The target is a bacteriocin of the lactococcin 972 family, and the sequence used may be just one domain of it. The binder is a nanobody of 118 residues.

Target sequence: MKIKTLVAAAVVGVAALMPSASQAATAATGGFYWSPDGGAQSASLNDPRSGHCYTLRGTHPPFYAMNATDRTARYYSSAGCSGYRGSVAPGMSGNVTRYVKFG

Starting nanobody: QVQLVEYGGGSVQAGGYLRLSCVASGSISRFKFAGWYRQAPGKERELVASITSGGATLYADSVKGRFTISRDNAKNTVYLQMNSLKPEDTAVYYCAAGNNNPFELDYWGQGTQVTVSS

Computed backbone of the complex, before any changes:
């Protein structure tokens, strides 16, 4: 877990090298919820990292999901998030595959 | 300690519309999720729609495009606008709220009857 937003120069040469990154923009805000087994139980990702490929746990994809984050949830056919299949906009719900990336 | 009271049920012909309201005692905004369930005679209770405190929504497939859930945090009220009603929508509708799971809410109202005639 890393919520620390640190805009650091890409410069090296100090003991603590910190590349310049838009850390404040690298995580979604809010929850992503899905039904892992098609029943009433839910699973969630809280404040998911942008650009990171999540593998959703569950027994029977596609999963019905609610995107209560502020970023688009994109879903893919293959592990590592290749093979784009579609998206769920912020505030919306829909069926997603096992592999999801935000942003 | 939270009480949820449903309003707006009644009878309507197929193709008609109704708007349900759910008023909470205390602040509805302390719940992450609010929503509506329904139970038709002889059937299990089903989730119709849920909404987060921030306005994100989900819907059952059977009502998607016809029903709209909304909330007014200042009035402690959650609404269900039901359009293009069908006889299959006939059920007791329950307001519900919770914090853990948008698919299964823990606190329930008493219910209001909706009857859609052909």
């Amino acid at each position: 877990m890393k919520i620390k937003t640190l805009v650091a120069a890409a410069v090296v040469g100090v003991a603590a090298l910190m590349p310049s990154a838009s850390q404040a923009a690298t995580a979604a805000t809010g929850g992503f919820y899905w039904s892992p087994d098609g029943g009433a139980q839910s699973a969630s990702l809280n404040d998911p990292r942008s650009g990171h490929c999540y593998t959703l746990r569950g027994t029977h994809p596609p999963f019905y999901a609610m995107n209560a984050t502020d970023r688009t949830a994109r879903y893919y056919s293959s592990a590592g998030c290749s093979g784009y299949r579609g998206s769920v906009a912020p505030g919306m719900s829909g069926n997603v595959t096992r592999y999801v990336k935000f942003g | 300690q939270v009480q949820l009271v449903e309003y707006g049920g009644g009878s309507v012909q197929a193709g008609g519309y109704l708007r349900l309201s759910c008023v909470a005692s205390g602040s509805i905004s302390r719940f992450k999720f609010a929503g509506w369930y329904r139970q038709a005679p002889g059937k299990e209770r089903e989730l119709v729609a849920s909404i987060t405190s921030g306005g994100a929504t989900l819907y059952a497939d059977s009502v998607k495009g016809r029903f709209t859930i909304s909330r007014d945090n200042a009035k402690n009220t959650v609404y269900l606008q039901m359009n293009s009603l069908k006889p299959e929508d006939t059920a007791v509708y329950y307001c519900a709220a919770g914090n853990n799971n948008p698919f299964e809410l823990d606190y329930w109202g008493q219910g209001t009857q909706v009857t859609v005639s052909s």

The target's site combines strand residues (Tyr33, Trp34, Ser35, Tyr64, Met66, Asn67, Gly91, Met92 and Ser93) with loop residues (Gly39, Ala40, Gln41, Ser42 and Ala68). The nanobody meets it mainly through two of its binding loops, CDR2 and CDR3. Numbering runs sequentially along each chain and follows no antibody scheme. Every structure and outcome here is a computer prediction, and none has been measured. Each round makes one mutation in the best design so far and compares the result with that design.

Round 1. What happens when the binder's CDR2 takes the mutation Gly55Ile?

Prediction: The mutation is expected to hurt. Glycine only grazes the target's Gly91, and the much larger isoleucine does no more, so the contacts do not explain the loss. The loop may need a backbone shape that glycine adopts more easily. Gly55 stays.

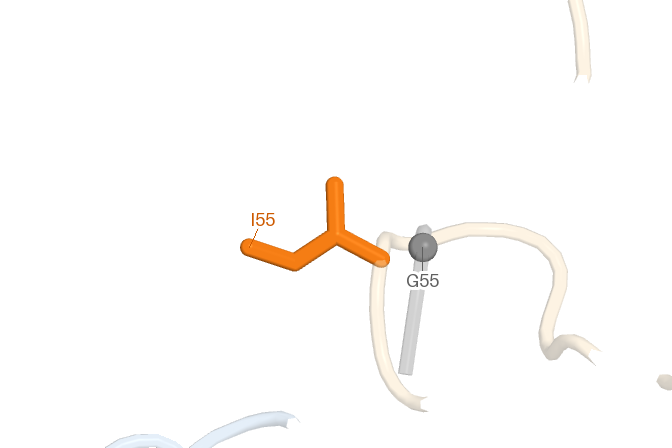
Gly55Ile, with no target residue near enough to draw; close-ups show the old side chain in gray, the new one in orange and target residues in blue. Here and below, any dashes link polar atoms that lie close in one sampled model; the discussion ignores those that don't recur across predictions.

Round 2. How does Thr57Val, also in CDR2, affect the design?

Prediction: It is predicted to be tolerated, with essentially no change. With either residue, the binder's backbone hydrogen-bonds to the backbone of the target's Gly91 and also to Ser93. Valine resembles threonine in shape, and these bonds evidently do not need the hydroxyl it lacks. With nothing gained, Thr57 is kept.

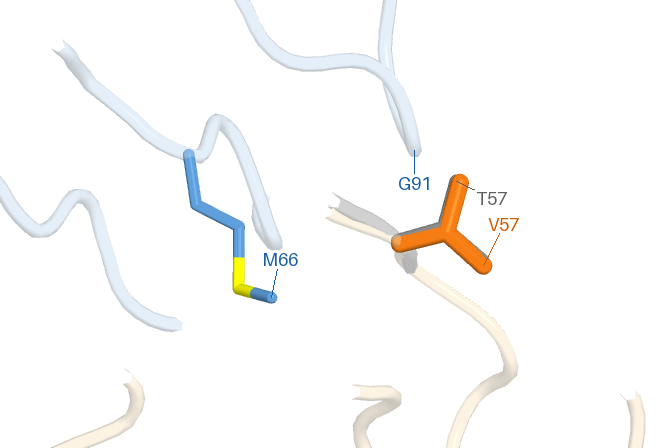
Thr57Val beside the target's Met66 and Gly91.

Round 3. What follows from Ser50Thr in CDR2?

Prediction: This is a predicted gain. Serine scarcely reaches the target's Met66, whereas threonine packs against it. The added methyl group probably fills a small gap beside the nonpolar methionine side chain, while the hydroxyl is retained. Thr50 becomes part of the best design so far.

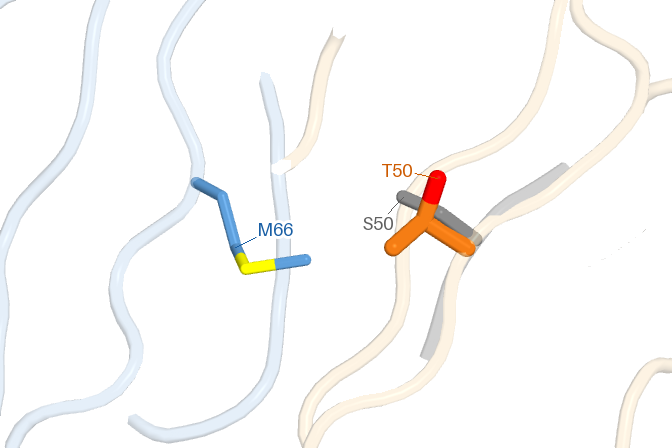
Ser50Thr with the target's Met66.

Round 4. In CDR3, what is the effect of Glu104Ser?

Prediction: The mutation is predicted to be advantageous. Glutamate rests against the target's Ala40, and serine only brushes it, so added contact is not the explanation. Alanine offers a carboxylate no charged partner, and a small neutral residue may be easier to accommodate there. Ser104 is carried forward.

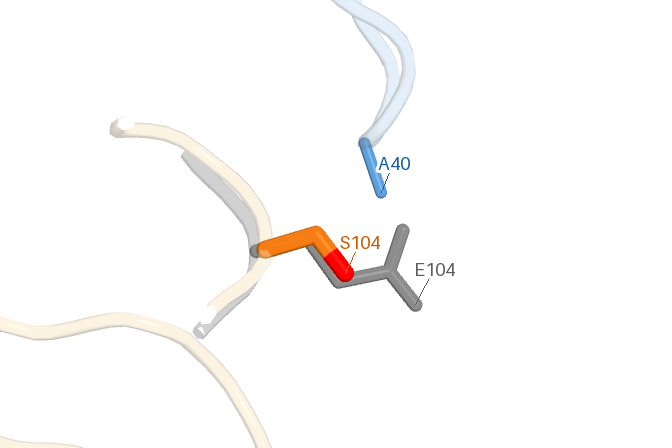
Glu104Ser next to the target's Ala40.

Round 5. How does the design respond to Tyr59Gly in CDR2?

Prediction: The outcome is predicted to be about neutral. Tyrosine hydrogen-bonds to the target's Tyr64 through its own backbone, and glycine does the same. The ring therefore seems to add little to this interface, although it could still matter to the nanobody's fold. Tyr59 remains.

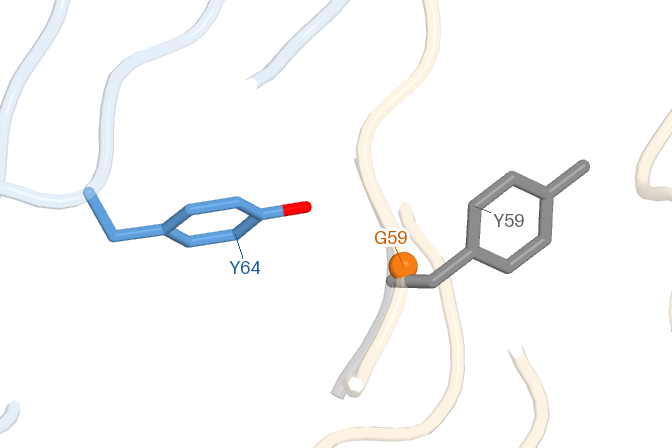
Tyr59Gly near the target's Tyr64.

Round 6. What does Thr50Asp do in CDR2?

Prediction: It is predicted to destabilize the complex severely. Threonine packs against the target's Met66, but with aspartate the model cannot place the binder reliably, so the new contacts are unknown. A likely cause is the cost of burying a negative charge beside methionine, where neutral serine and threonine are both accepted. Thr50 stays.

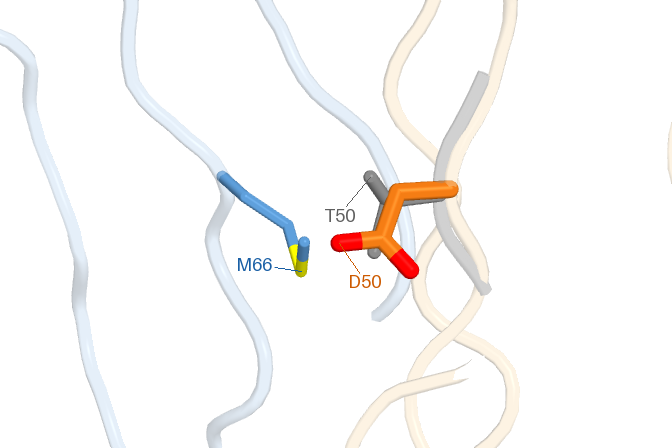
Thr50Asp and the target's Met66, with the variant laid onto the earlier design's pose.

Round 7. What comes of Leu58Ile in CDR2?

Prediction: The result is a large predicted loss. Both isomers lie against the target's Tyr64 and Met66, so the contacts alone do not account for it. Isoleucine branches closer to the backbone, which may spoil a fit that depends on leucine's exact shape. Leu58 is retained.

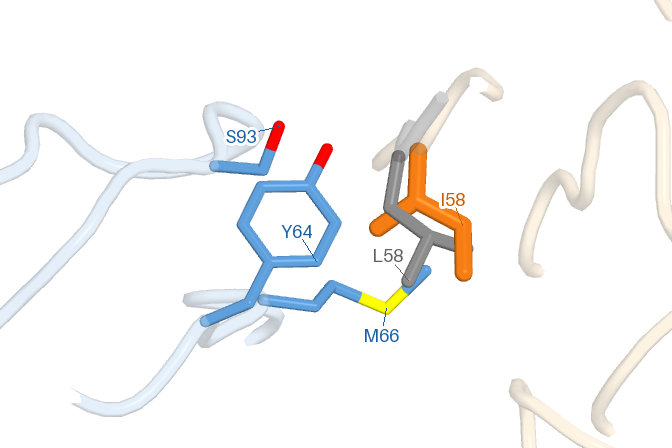
Leu58Ile among the target's Tyr64, Met66 and Ser93.

Round 8. How does the CDR2 mutation Thr52Ser fare?

Prediction: It is expected to help. Threonine presses on the target's Met66, while serine makes only glancing contact with Met66 and Ala68. The contacts give no clear reason for the gain, but removing a methyl group may ease crowding around the methionine, which Thr50 also touches. Ser52 joins Thr50 and Ser104 in the best design so far.

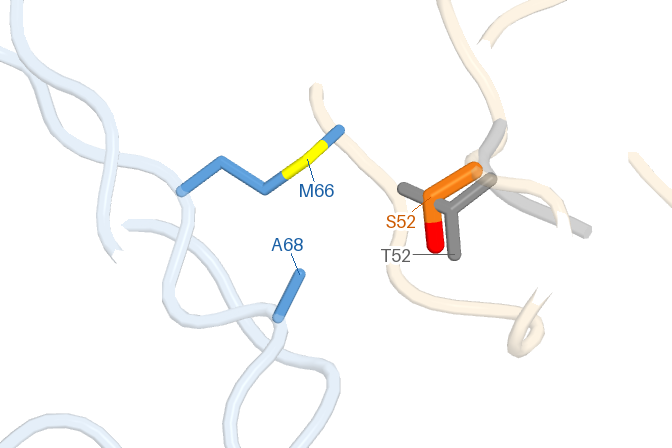
Thr52Ser with the target's Met66 and Ala68.

Round 9. What is the result of Leu58Phe in CDR2?

Prediction: The mutation is predicted to be highly damaging. Phenylalanine keeps leucine's contact with the target's Tyr64 but trades Met66 for Ser93. Hydrogen bonds from the binder's Tyr59 to Tyr64 and from its Asn101 to Ser42 disappear, as does the packing of its framework residue Lys64 on the target's Tyr64. The binder's Phe33 and Phe103 newly reach Met66 and Ala65, respectively, which suggests that the bulky ring shifts the whole interface. Leu58 stays.

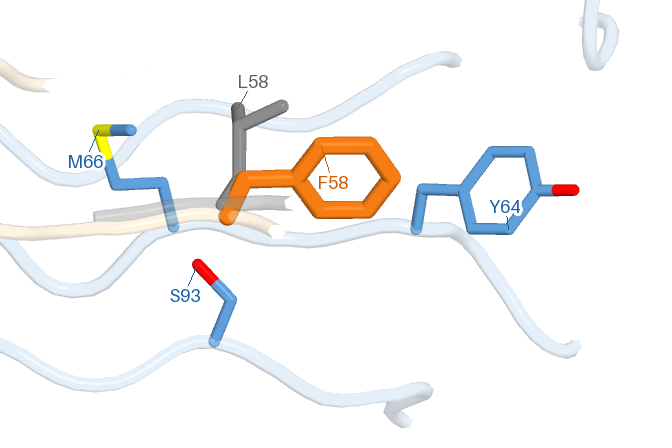
Leu58Phe alongside the target's Tyr64, Met66 and Ser93.

Round 10. And what about Leu58His at the same position?

Prediction: Histidine is expected to hurt badly. It packs against the target's Tyr64 and hydrogen-bonds to it, but gives up leucine's contact with Met66. The binder's Tyr59, Lys64 and Asn101 lose the same interactions as in round 9. New contacts, from the binder's Asn100 backbone to Ser42 and from its Phe103 to Ala65 and Met66, do not compensate. A flat ring seems a poor match for leucine's space, even with a hydrogen bond to offer. Leu58 is kept.

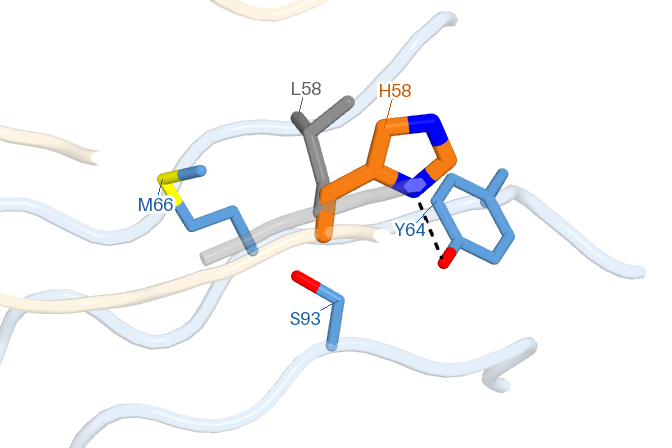
Leu58His with the target's Tyr64, Met66 and Ser93.

Round 11. How does Asn101Tyr in CDR3 change the design?

Prediction: A steep loss is predicted. Asparagine hydrogen-bonds to the target's Ala40 backbone and to Ser42, and also packs against that serine. Tyrosine keeps only the packing. The binder's Leu58 gains contact with Ser93 and its Lys64 hydrogen-bonds to the target's Tyr64, but these apparently cannot replace a compact amide suited to the polar groups of the target's loop. Asn101 remains.

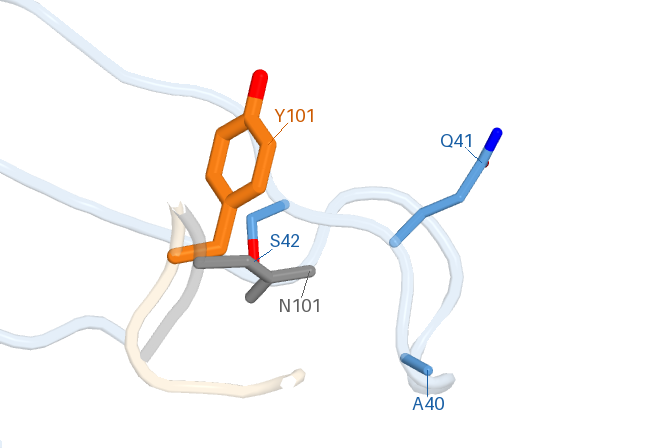
Asn101Tyr by the target's Ala40, Gln41 and Ser42.

Round 12. What happens with Phe103His in CDR3?

Prediction: It is predicted to destabilize the complex greatly. Phenylalanine nestles among the target's Tyr33, Trp34, Ser35, Ala40, Ser42 and Tyr64. Histidine packs only against Trp34 and Ser35, adding a hydrogen bond to the Tyr64 backbone. The binder's Asn101 loses its bond to Ser42, although its Phe33, Leu58 and Ser104 pick up contacts. The smaller, more polar ring probably fills this partly aromatic pocket poorly. Phe103 stays.

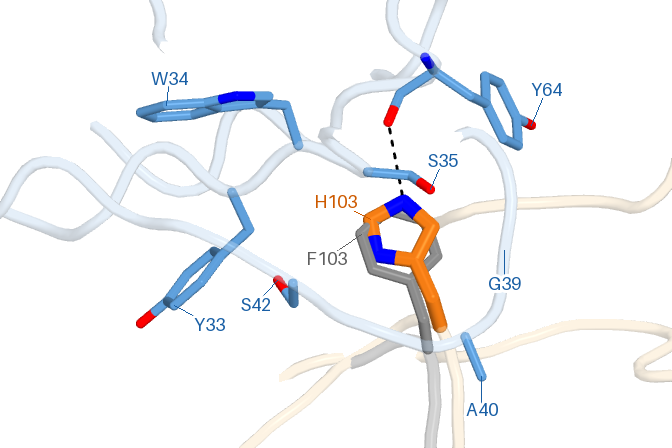
Phe103His amid the target's Tyr33, Trp34, Ser35, Gly39, Ala40, Ser42 and Tyr64.

Round 13. In CDR1, what does Lys32Trp bring?

Prediction: The mutation is predicted to be very damaging. Lysine makes only faint contact with the target's Tyr33, and the tryptophan variant has no trustworthy modelled pose. Any explanation is tentative, but a large rigid ring may not fit where a flexible chain does. Lys32 is retained.

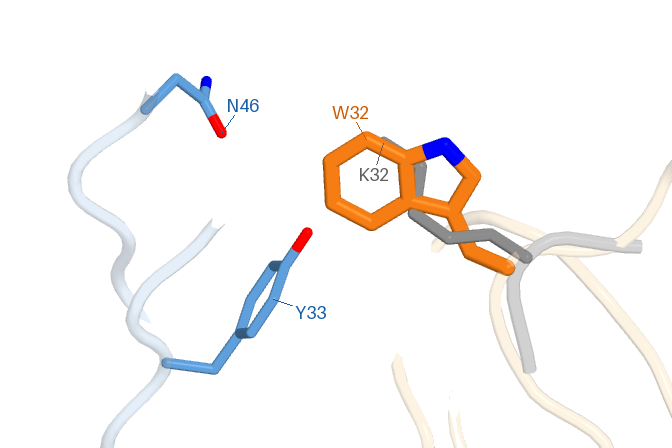
Lys32Trp near the target's Tyr33 and Asn46, with the variant laid onto the earlier design's pose.

Round 14. What is the effect of Pro102Val in CDR3?

Prediction: This is a predicted loss. Valine, like proline, sits against the target's Tyr33 and Met66. However, the binder's neighboring Phe103 loses contact with Tyr33, while its Leu58 gains contact with Ser93. Proline's ring restricts the backbone and may hold CDR3 in the shape that seats Phe103. Pro102 stays.

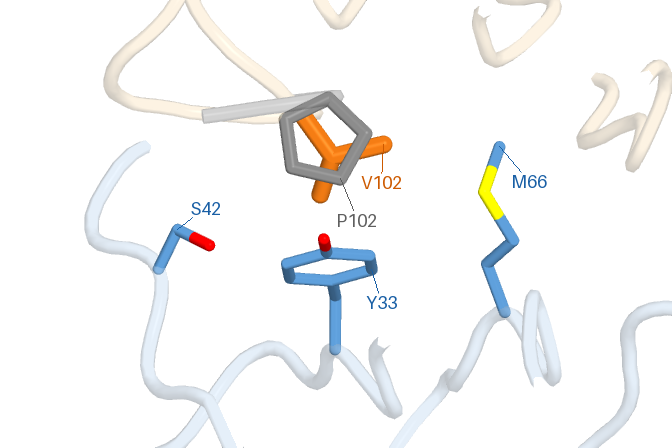
Pro102Val with the target's Tyr33, Ser42 and Met66.

Round 15. How does Phe33Ile in the binder's CDR1 turn out?

Prediction: It is expected to hurt a great deal. The binder's phenylalanine lies against the target's Tyr33, but with isoleucine the model finds no dependable arrangement of the complex. Nonpolar character alone seems insufficient, and the flat ring may support both the tyrosine contact and nearby binder loops. Phe33 is kept.

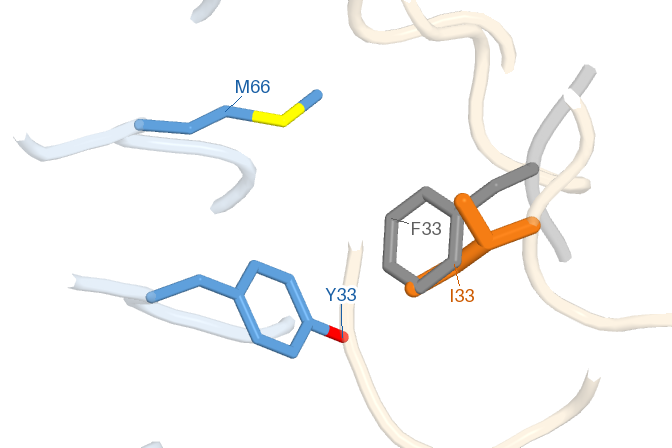
The binder's Phe33Ile beside the target's Tyr33 and Met66.

Round 16. What does Leu58Val do in CDR2?

Prediction: A heavy loss is predicted. Valine preserves leucine's contacts with the target's Tyr64 and Met66 and adds Ser93, and the binder's Phe33 reaches Met66. Yet the binder's Lys64 parts from the target's Tyr64, and its Phe103 from Ala40. Since smaller, equal-sized and ring-shaped replacements all fare much worse, leucine's particular shape appears to be what counts. Leu58 remains.

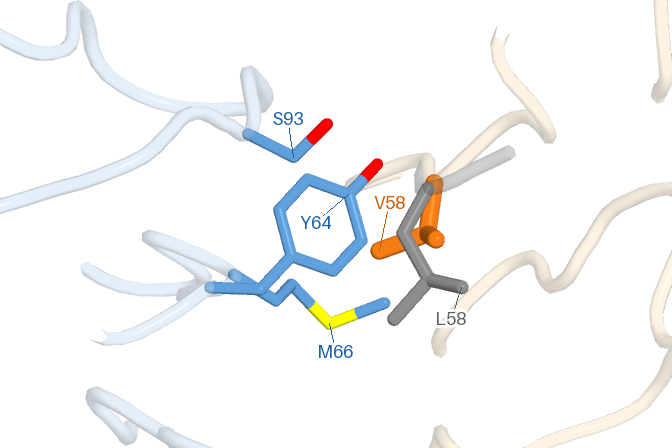
Leu58Val next to the target's Tyr64, Met66 and Ser93.

Round 17. What follows from Lys32Phe in CDR1?

Prediction: The mutation is predicted to destabilize the complex strongly. Phenylalanine packs against the target's Tyr33, which lysine only skims. Elsewhere, packing is lost between the binder's Thr50 and the target's Met66, its Lys64 and Tyr64, and its Asn101 and Ser42. Together with the tryptophan result, this suggests that an aromatic ring here disturbs how the binder sits. Lys32 stays.

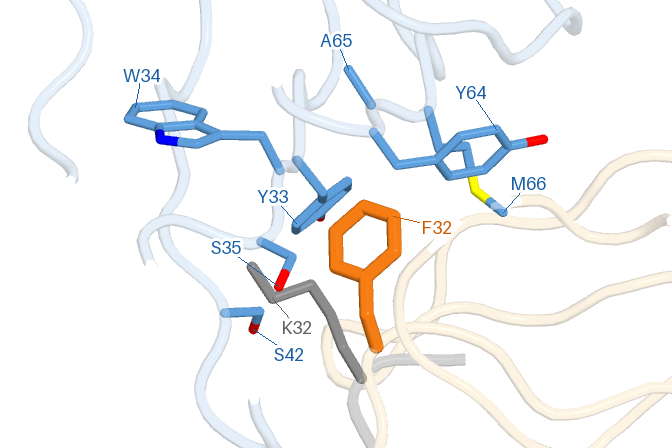
Lys32Phe with the target's Tyr33, Trp34, Ser35, Ser42, Tyr64, Ala65 and Met66, the old binder laid onto the new pose.

Round 18. How does the design respond to Ala56Ser in CDR2?

Prediction: Serine is expected to hurt. Both residues fit against the target's Met66, Ala68 and Gly91, so no lost contact explains the result. The added hydroxyl may be partly buried in nonpolar surroundings without a hydrogen-bond partner. Ala56 is retained.

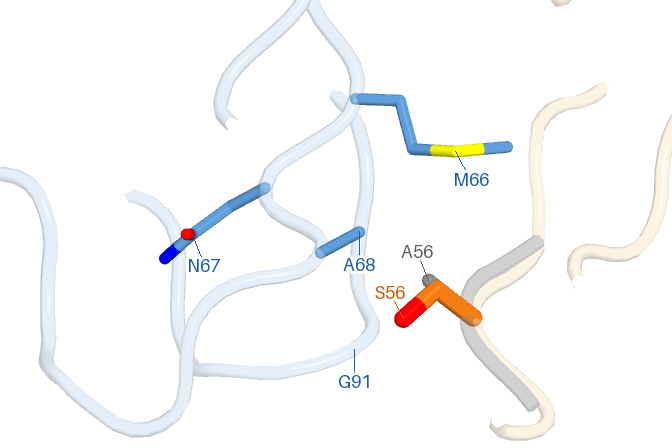
Ala56Ser among the target's Met66, Asn67, Ala68 and Gly91.

The best design overall is the one from round 8, carrying Ser50Thr, Thr52Ser and Glu104Ser. It is predicted to be far better than the starting nanobody, and its interface is modelled with confidence.

Final nanobody: QVQLVEYGGGSVQAGGYLRLSCVASGSISRFKFAGWYRQAPGKERELVATISSGGATLYADSVKGRFTISRDNAKNTVYLQMNSLKPEDTAVYYCAAGNNNPFSLDYWGQGTQVTVSS

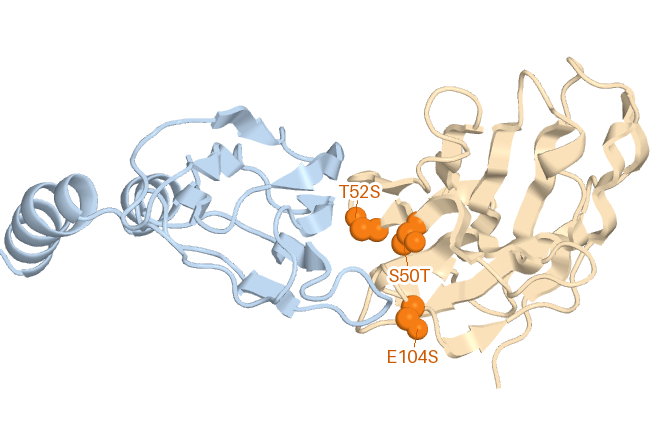
The whole final complex, with the target in pale blue, the binder in pale orange and the side chains that differ from the start as orange spheres.

Against this target, the predictions favor a closely fitted, largely nonpolar interface around its Tyr33, Tyr64 and Met66. In the binder's CDR3, that means a large nonpolar ring at Phe103, a rigid Pro102 beside it, and a compact amide at Asn101 to hydrogen-bond with the target's Ala40 and Ser42. In CDR1, it means an aromatic Phe33 facing the target's Tyr33.

In CDR2, the predictions favor leucine specifically at position 58 and small, uncharged side chains around the target's Met66: threonine at 50, serine at 52 and alanine at 56. Binder positions 57 and 59 hydrogen-bond through their backbones and tolerate the replacements tried, while glycine is preferred to isoleucine at 55 and serine to glutamate at 104.

The changes to avoid in the binder are a negative charge at 50, a hydroxyl at 56, aromatic bulk at 32 or 101, a polar ring at 103, and reshaping the side chains at 33, 58 or 102. An extra contact at one position is no sign of a predicted gain when it unsettles the fit elsewhere.